Substitutions in a minibinder against a putative cell morphology protein

A leucine on one of the target's β-strands offered the binder both a backbone to pair with and a hydrophobic side chain to cover. The target was a putative cell morphology protein from Cellvibrionaceae, and its partner an 83-residue minibinder. All complexes described here were modelled, and all binding outcomes were predicted from them rather than measured.

Target sequence: MAFSNNHTLISRGTRLVGDLHFSGDLQLEGQIEGNIFAEASKDAKLVIADTGLIKGEIHVPVVVVNGRVEGNIHAAKHLELAKKAWVTGTVHYNVIEIVNGAKINGSLVNTNAADKSTTQDPVKSPEPTKLQGLSNS

Starting binder: PRIEAERKFDFNGNPILVRVFRLSETSYRFDVYINGRFIPIFKPDKKGTYILYFEEGAQPIKFSGDILYAVMDVAEELLEEIQ

Computed backbone of the complex, before any changes:
């Protein structure tokens, strides 16, 4: 139904150890040591606030990083690295938006070449984040 | 579409080519080649945002964040050049 999206907040001062499975929107201001998985049937979104920290693997279709990630990111649909983002590890992207100031200490891979991830071998159409502008001539 | 400007450089032994195309008054496309491997980059507006996307059918390309930031620095210089 319209916007009964789950909204999960892990506030500053909260530290979670273990794997997290969520749906809807998750905003992380605290710390997670473990892996994060979204329900595959939804456009789940993870936002890591500037105070947020994740140590582990992220498997979430839409990710916005404005804090710190130590581990690998698998963002099947869209990844944004905002101004305060600091990622140590490998970023697997289909579309990645990078704001000046973001830092990547590691590598970028422009496909979901995850070894063990059961991505549905996504023959993704190469739709960039296309607001009409890409073909406006 | 015309190449507005381009630059070749080497970063840590990786030959890099950046070509800029103007799409509108505020938006640009950068055709970037890292070791000859093509990475399309879109800049939708005057903000400091760059968008990299995967072309369907292309082989995976792995590159370091350091290379990306060298490319973005050059892209900003090219944008200043064509202003």
């Amino acid at each position: 139904m319209a916007f009964s999206n789950n909204h999960t907040l892990i506030s500053r001062g909260t530290r979670l150890v273990g794997d997290l499975h969520f749906s809807g929107d998750l905003q992380l201001e605290g710390q997670i040591e473990g892996n994060i998985f979204a329900e595959a049937s939804k456009d789940a979104k993870l936002v890591i606030a500037d105070t947020g920290l994740i140590k582990g693997e992220i498997h979430v279709p839409v990710v916005v990083v404005n804090g710190r990630v130590e581990g690998n990111i698998h963002a099947a649909k869209h990844l944004e690295l905002a101004k305060k983002a600091w990622v140590t590890g490998t970023v697997h992207y289909n579309v990645i938006e990078i704001v000046n100031g973001a830092k990547i200490n590691g590598s970028l891979v422009n496909t979901n070449a995850a070894d063990k991830s059961t991505t549905q071998d996504p023959v993704k159409s190469p739709e960039p984040t296309k607001l009409q502008g890409l073909s406006n001539s | 579409p015309r190449i507005e400007a381009e630059r070749k450089f080497d970063f840590n032994g990786n030959p890099i080519l950046v070509r800029v195309f103007r799409l509108s008054e505020t938006s640009y496309r950068f055709d970037v080649y890292i070791n000859g491997r093509f990475i399309p980059i879109f800049k939708p507006d005057k903000k400091g945002t760059y968008i990299l996307y995967f072309e369907e059918g292309a082989q995976p390309i792995k590159f370091s964040g350091d290379i990306l930031y060298a490319v973005m620095d050059v892209a900003e210089e090219l944008l200043e050049e064509i202003q």

That leucine was target L108. Binder strand 6 paired with its strand, binder strand 5 ran along target I96 and I98, and binder helix 1 covered nearby nonpolar side chains. Each design was made from, and compared with, the best so far, called the reference.

1. L68→S replaced a binder helix leucine that rested against target I98 and L108. It was predicted to weaken binding greatly, and leucine stayed. The complex could not be modelled reliably, but a small polar serine would probably cover this hydrophobic patch poorly.

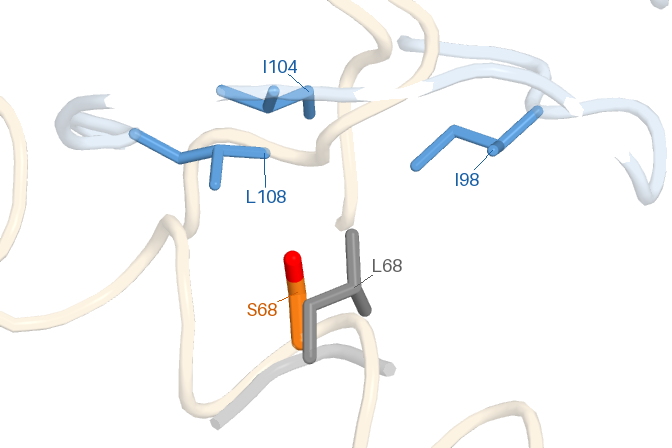
L68→S laid onto the earlier pose, with the old side chain gray, the new one orange, and target I98, I104 and L108 blue. Each close-up shows one of several predicted models, with close polar atoms joined by dashes; only those that persist from model to model count as bonds in the text.

2. I51→Y changed a residue on binder strand 5 that touched target E97. The design came out behind in the prediction and was dropped. Tyrosine kept that contact and added a hydrogen bond to E97, so the contacts did not explain the setback.

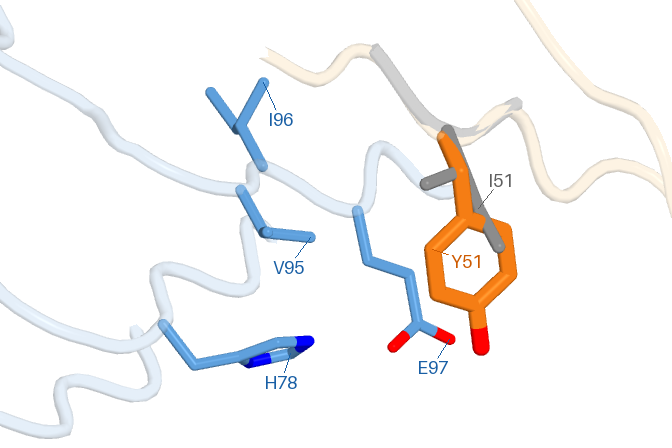
I51→Y near target H78, V95, I96 and E97, with the old binder laid onto the new pose.

3. F63→H altered the residue on binder strand 6 that met target L108 through both backbone pairing and side-chain packing. The modelled interface deteriorated, leaving the reference unchanged. Histidine preserved both interactions in a shifted pose, but its more polar ring may have suited leucine less well.

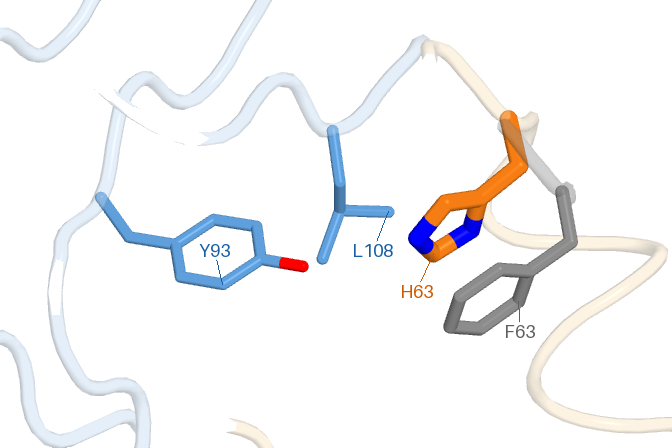
F63→H beside target Y93 and L108.

4. G65→H added a side chain to the binder helix where glycine's backbone had hydrogen-bonded to target G106. Predicted binding hardly changed, and glycine stayed. Histidine kept that bond, bonded to the G106 backbone through its ring, and touched target I104 and N105. However, the pose moved and binder Y69 lost its contacts with target A102, K103 and I104, perhaps cancelling the gain.

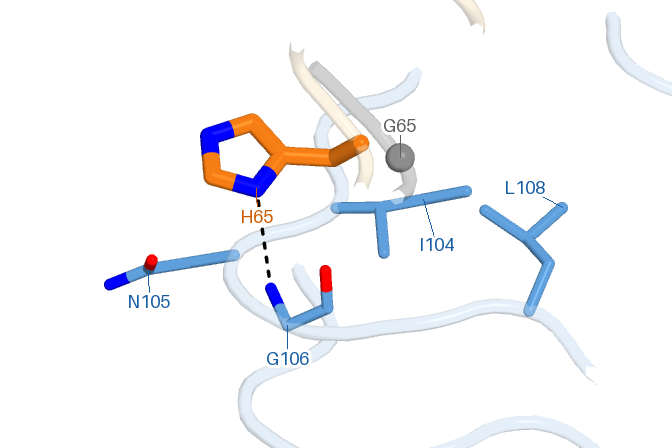
G65→H with target I104, N105, G106 and L108.

5. F63→L exchanged the binder ring lying against target L108 for a branched aliphatic side chain. This was computed to be highly unfavorable and was discarded. No dependable pose emerged, so the idea that leucine could not replace the ring's broad face remained an inference.

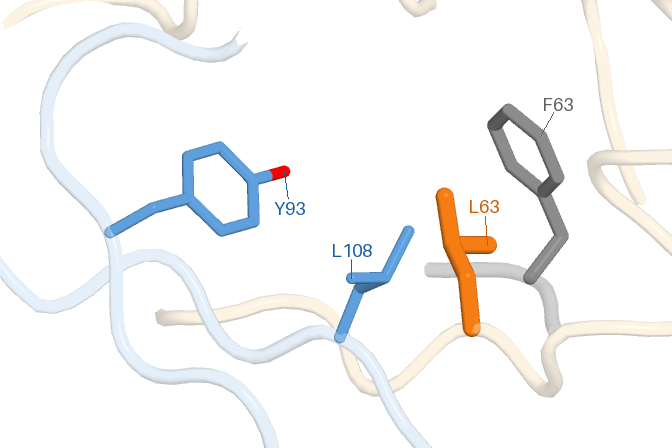
F63→L near target Y93 and L108.

6. F63→M put a flexible, sulfur-containing side chain at the same binder position, opposite target L108. The design fell far behind in the prediction, so phenylalanine remained. The binder shifted, keeping its backbone bond to L108 but losing the packing, which suggested that hydrophobicity alone was insufficient.

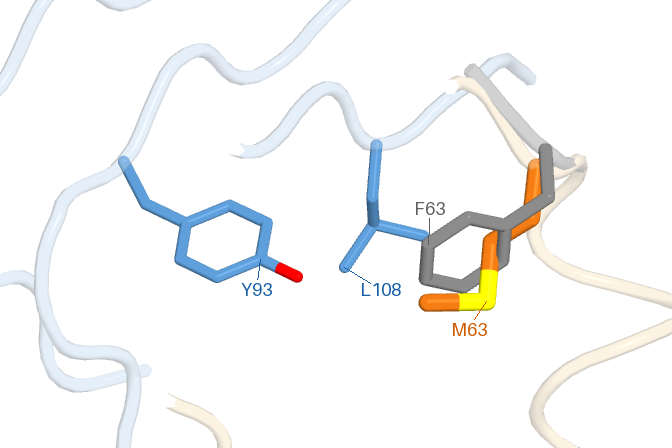
F63→M near target Y93 and L108, with the old binder laid onto the new pose.

7. K62→N shortened a residue on binder strand 6 that lay across target S107 and V109. It was predicted to diminish binding and was not kept. Asparagine touched only V109; lysine's long hydrocarbon stem probably spanned these neighbors better.

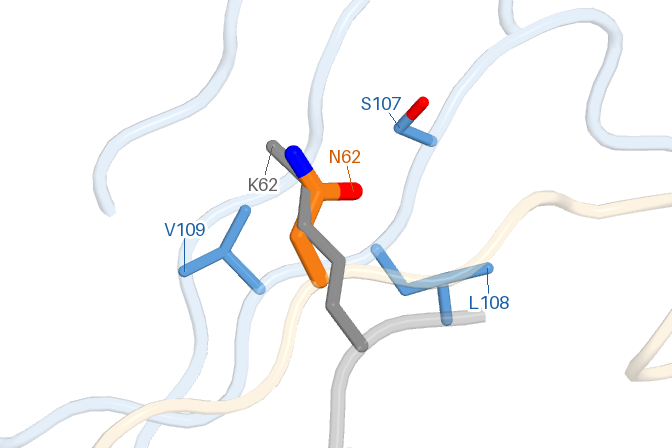
K62→N opposite target S107, L108 and V109.

8. I61→F introduced a ring on binder strand 6, where isoleucine had touched target N110 and hydrogen-bonded to it through the backbone. The design came out ahead in the prediction and became the reference. In its shifted pose, F61 retained a backbone hydrogen bond to N110 but lost the packing and the backbone-to-backbone pairing. These contacts left the gain unexplained.

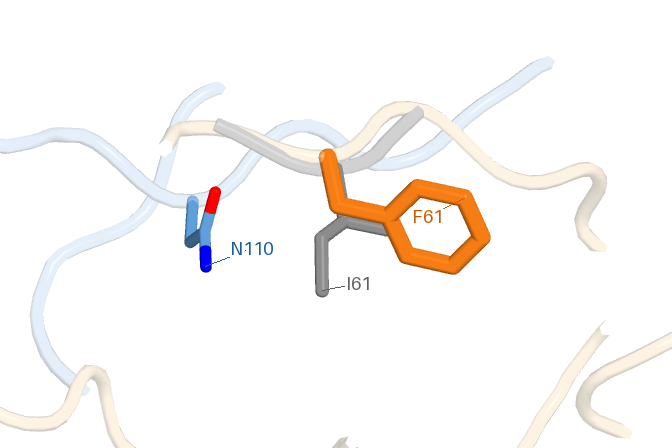
I61→F beside target N110, with the old binder laid onto the new pose.

9. G65→A added a methyl group to the binder glycine paired with target G106. The modelled interface improved, and alanine was carried forward with F61. A65 kept the backbone bond and nestled against target I104. As the pose adjusted, binder F54 gained contact with target N94, while binder L68 lost target I98. Alanine plausibly supplied packing and helix stability without histidine's bulk.

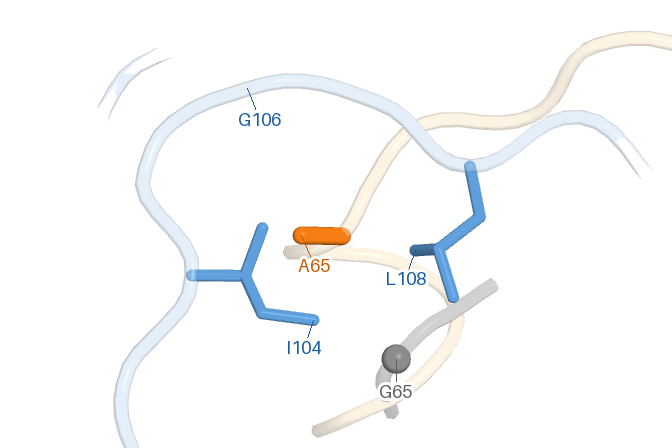
G65→A with target I104, G106 and L108.

10. E56→K reversed the charge of a binder loop residue that only grazed target Q120. The prediction was essentially level, and the reference stood. The pose shifted and lysine found no lasting partner, suggesting that charge mattered little here.

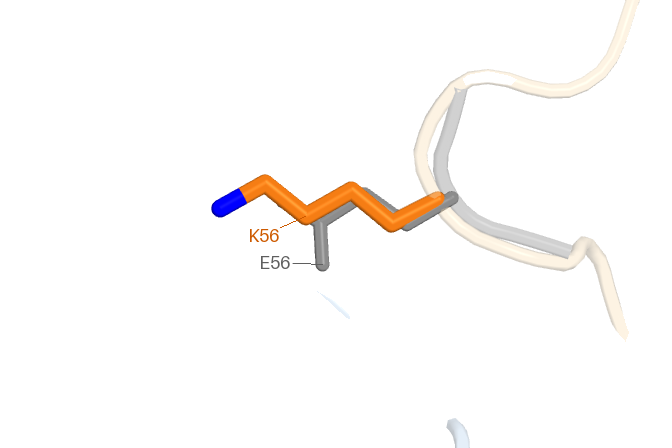
E56→K, with the old binder laid onto the new pose and no target residue close enough to draw.

11. F54→Q replaced a binder loop phenylalanine that paired with the backbone of target N94 and leaned on N94, N110, T111 and N112. It was predicted to strengthen binding and joined the reference. Glutamine gave up the N94 backbone bond and N112 contact, but kept the other packing and hydrogen-bonded to the backbones of target Y93 and T111. Binder Q59 also gained a backbone hydrogen bond to target N110. An amide probably suited these polar surroundings better than a nonpolar ring.

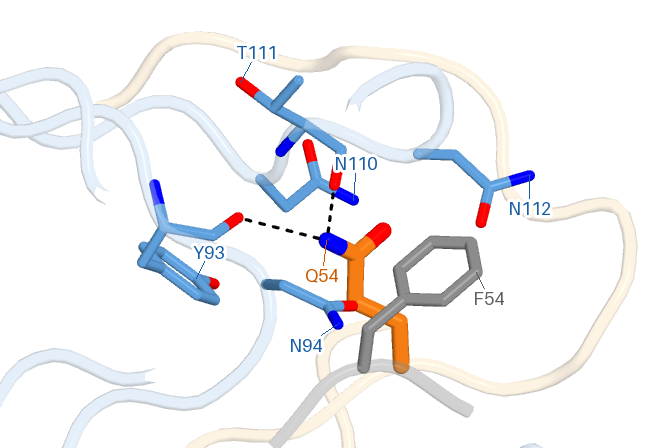
F54→Q among target Y93, N94, N110, T111 and N112.

12. S64→G removed a side chain from binder strand 6, where serine had brushed target G106, S107 and L108. The substitution was computed to be roughly neutral and was not adopted. Glycine remained equally peripheral, while the shifted pose brought binder F63 against target Y93. The hydroxyl apparently contributed little.

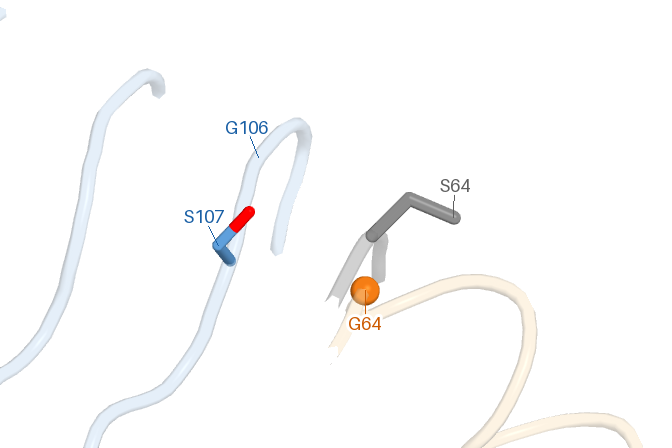
S64→G beside target G106 and S107.

13. S64→D placed a negative charge at that same lightly engaged binder position. Predicted binding held about steady, and serine stayed. Aspartate hydrogen-bonded to target S107, and with a change in pose binder Q54 gained bonds to target N94 and N110. Such polar bonds may only have repaid the cost of displacing water.

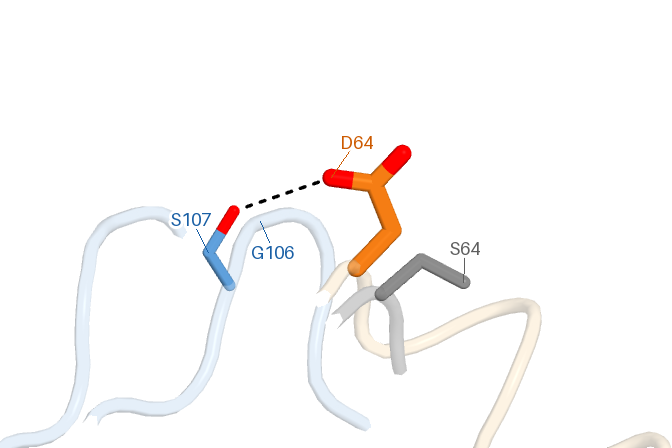
S64→D beside target G106 and S107.

14. Y69→P replaced a binder helix tyrosine that hydrogen-bonded to the backbones of target A102 and I104. The modelled interface deteriorated sharply, and the design was set aside. Proline made no persistent target contact. Although binder A65 reached target L108, binder Q54 lost its Y93 bond and N94 packing, and Q59 its N110 bond. Besides removing the hydroxyl, proline probably disturbed the helix, since it lacks a backbone amide hydrogen.

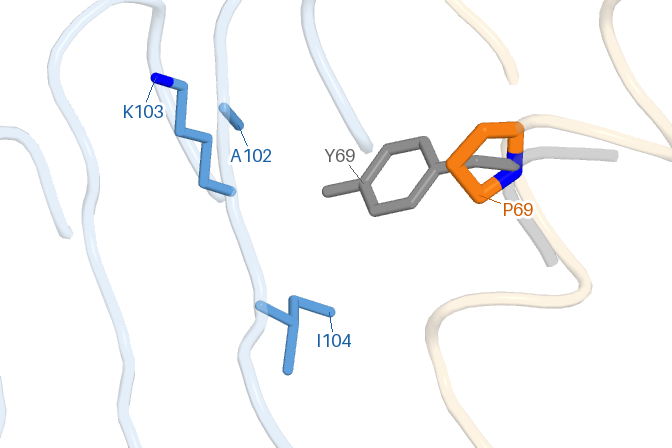
Y69→P near target A102, K103 and I104.

15. F63→L again removed the binder ring covering target L108, now alongside Q54, F61 and A65. It was predicted to diminish binding severely and was rejected. The backbone bond survived a shift in pose, but the L108 packing vanished, as did binder Q59's bond to target N110. New packing of binder F61 on target N110 and binder Y69 on target I104 apparently could not compensate.

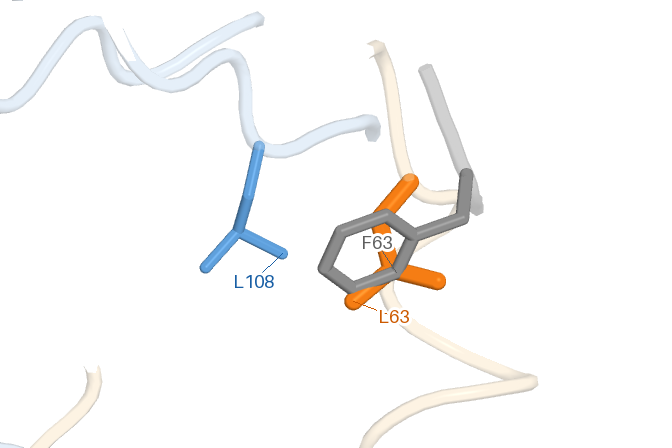
F63→L beside target L108, with the old binder laid onto the new pose.

16. F61→Y added a hydroxyl to a binder residue whose backbone bonded to target N110, by now with strand pairing restored. The design ran about even in the prediction, so phenylalanine stayed. The same bonds persisted, and the shifted binder brought Y53 against target P128. With the backbone making the contacts, the hydroxyl seemingly had little to add.

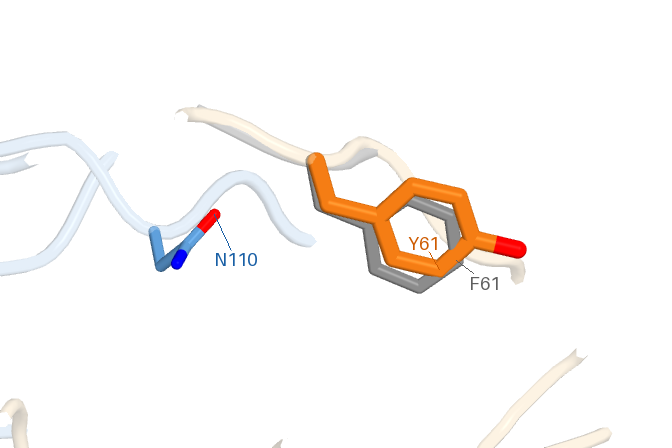
F61→Y beside target N110, with the old binder laid onto the new pose.

17. L68→V trimmed the binder helix leucine resting on target L108. Computed binding was much the same, and the reference was retained. Valine only skimmed target I98 and L108, while binder F63 gained contact with target Y93. Remaining nonpolar may explain why valine fared better than serine, although they were tested in different references.

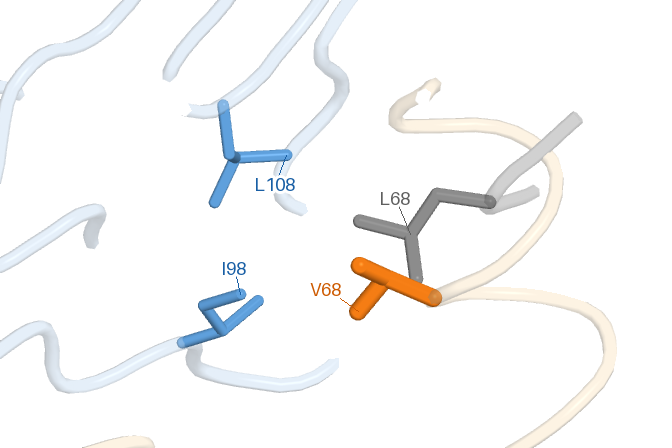
L68→V near target I98 and L108.

18. L23→W enlarged a binder loop residue that scarcely reached target E127. The modelled interface was neither clearly better nor worse, and leucine stayed. In a shifted pose, tryptophan met target V123 and binder F63 met target Y93. Contact with this proline-rich, probably flexible stretch of the target may have been worth little.

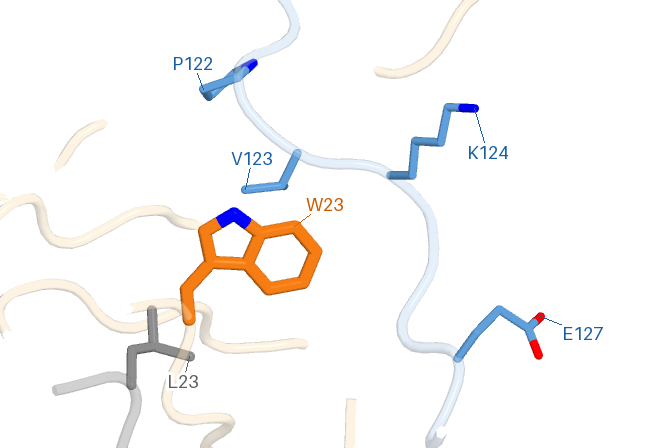
L23→W with target P122, V123, K124 and E127.

The best overall was design 11, combining I61→F, G65→A and F54→Q. It came out far ahead of the starting binder in the prediction, with a confidently modelled interface.

Final binder: PRIEAERKFDFNGNPILVRVFRLSETSYRFDVYINGRFIPIFKPDKKGTYILYQEEGAQPFKFSADILYAVMDVAEELLEEIQ

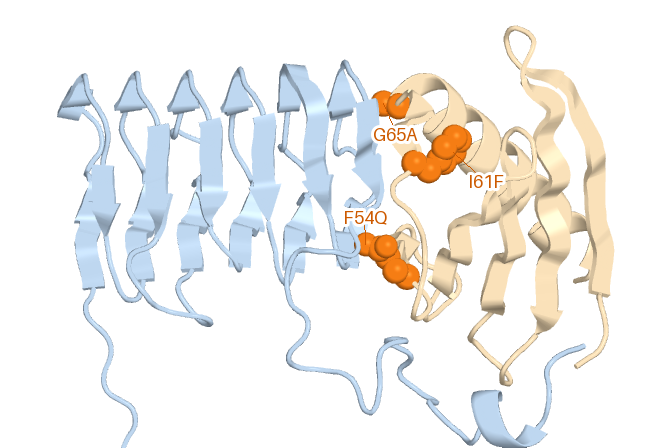
The final complex, with the target pale blue, the binder pale orange, and the side chains changed by F54→Q, I61→F and G65→A as orange spheres.

The predictions favored a binder built on backbone pairing along both sides of the site. Binder G48, Y50 and L52 paired with target N100, I98 and I96, while binder F61, F63 and A65 paired with target N110, L108 and G106. Over target L108, they favored phenylalanine at binder position 63 and a nonpolar residue, leucine or valine, at 68. Elsewhere on the binder, they preferred a small alanine at 65 against target I104, and glutamine at 54 and tyrosine at 69 to hydrogen-bond with the target's backbone. An aromatic ring at 61, a long lysine at 62 and isoleucine at 51 completed the preferred set, whereas the substitutions tried at 23, 56 and 64 made little difference.

The changes most worth avoiding, according to the predictions, were a nonaromatic residue at binder position 63, serine at 68 and proline at 69, followed by histidine at 63, asparagine at 62 and tyrosine at 51.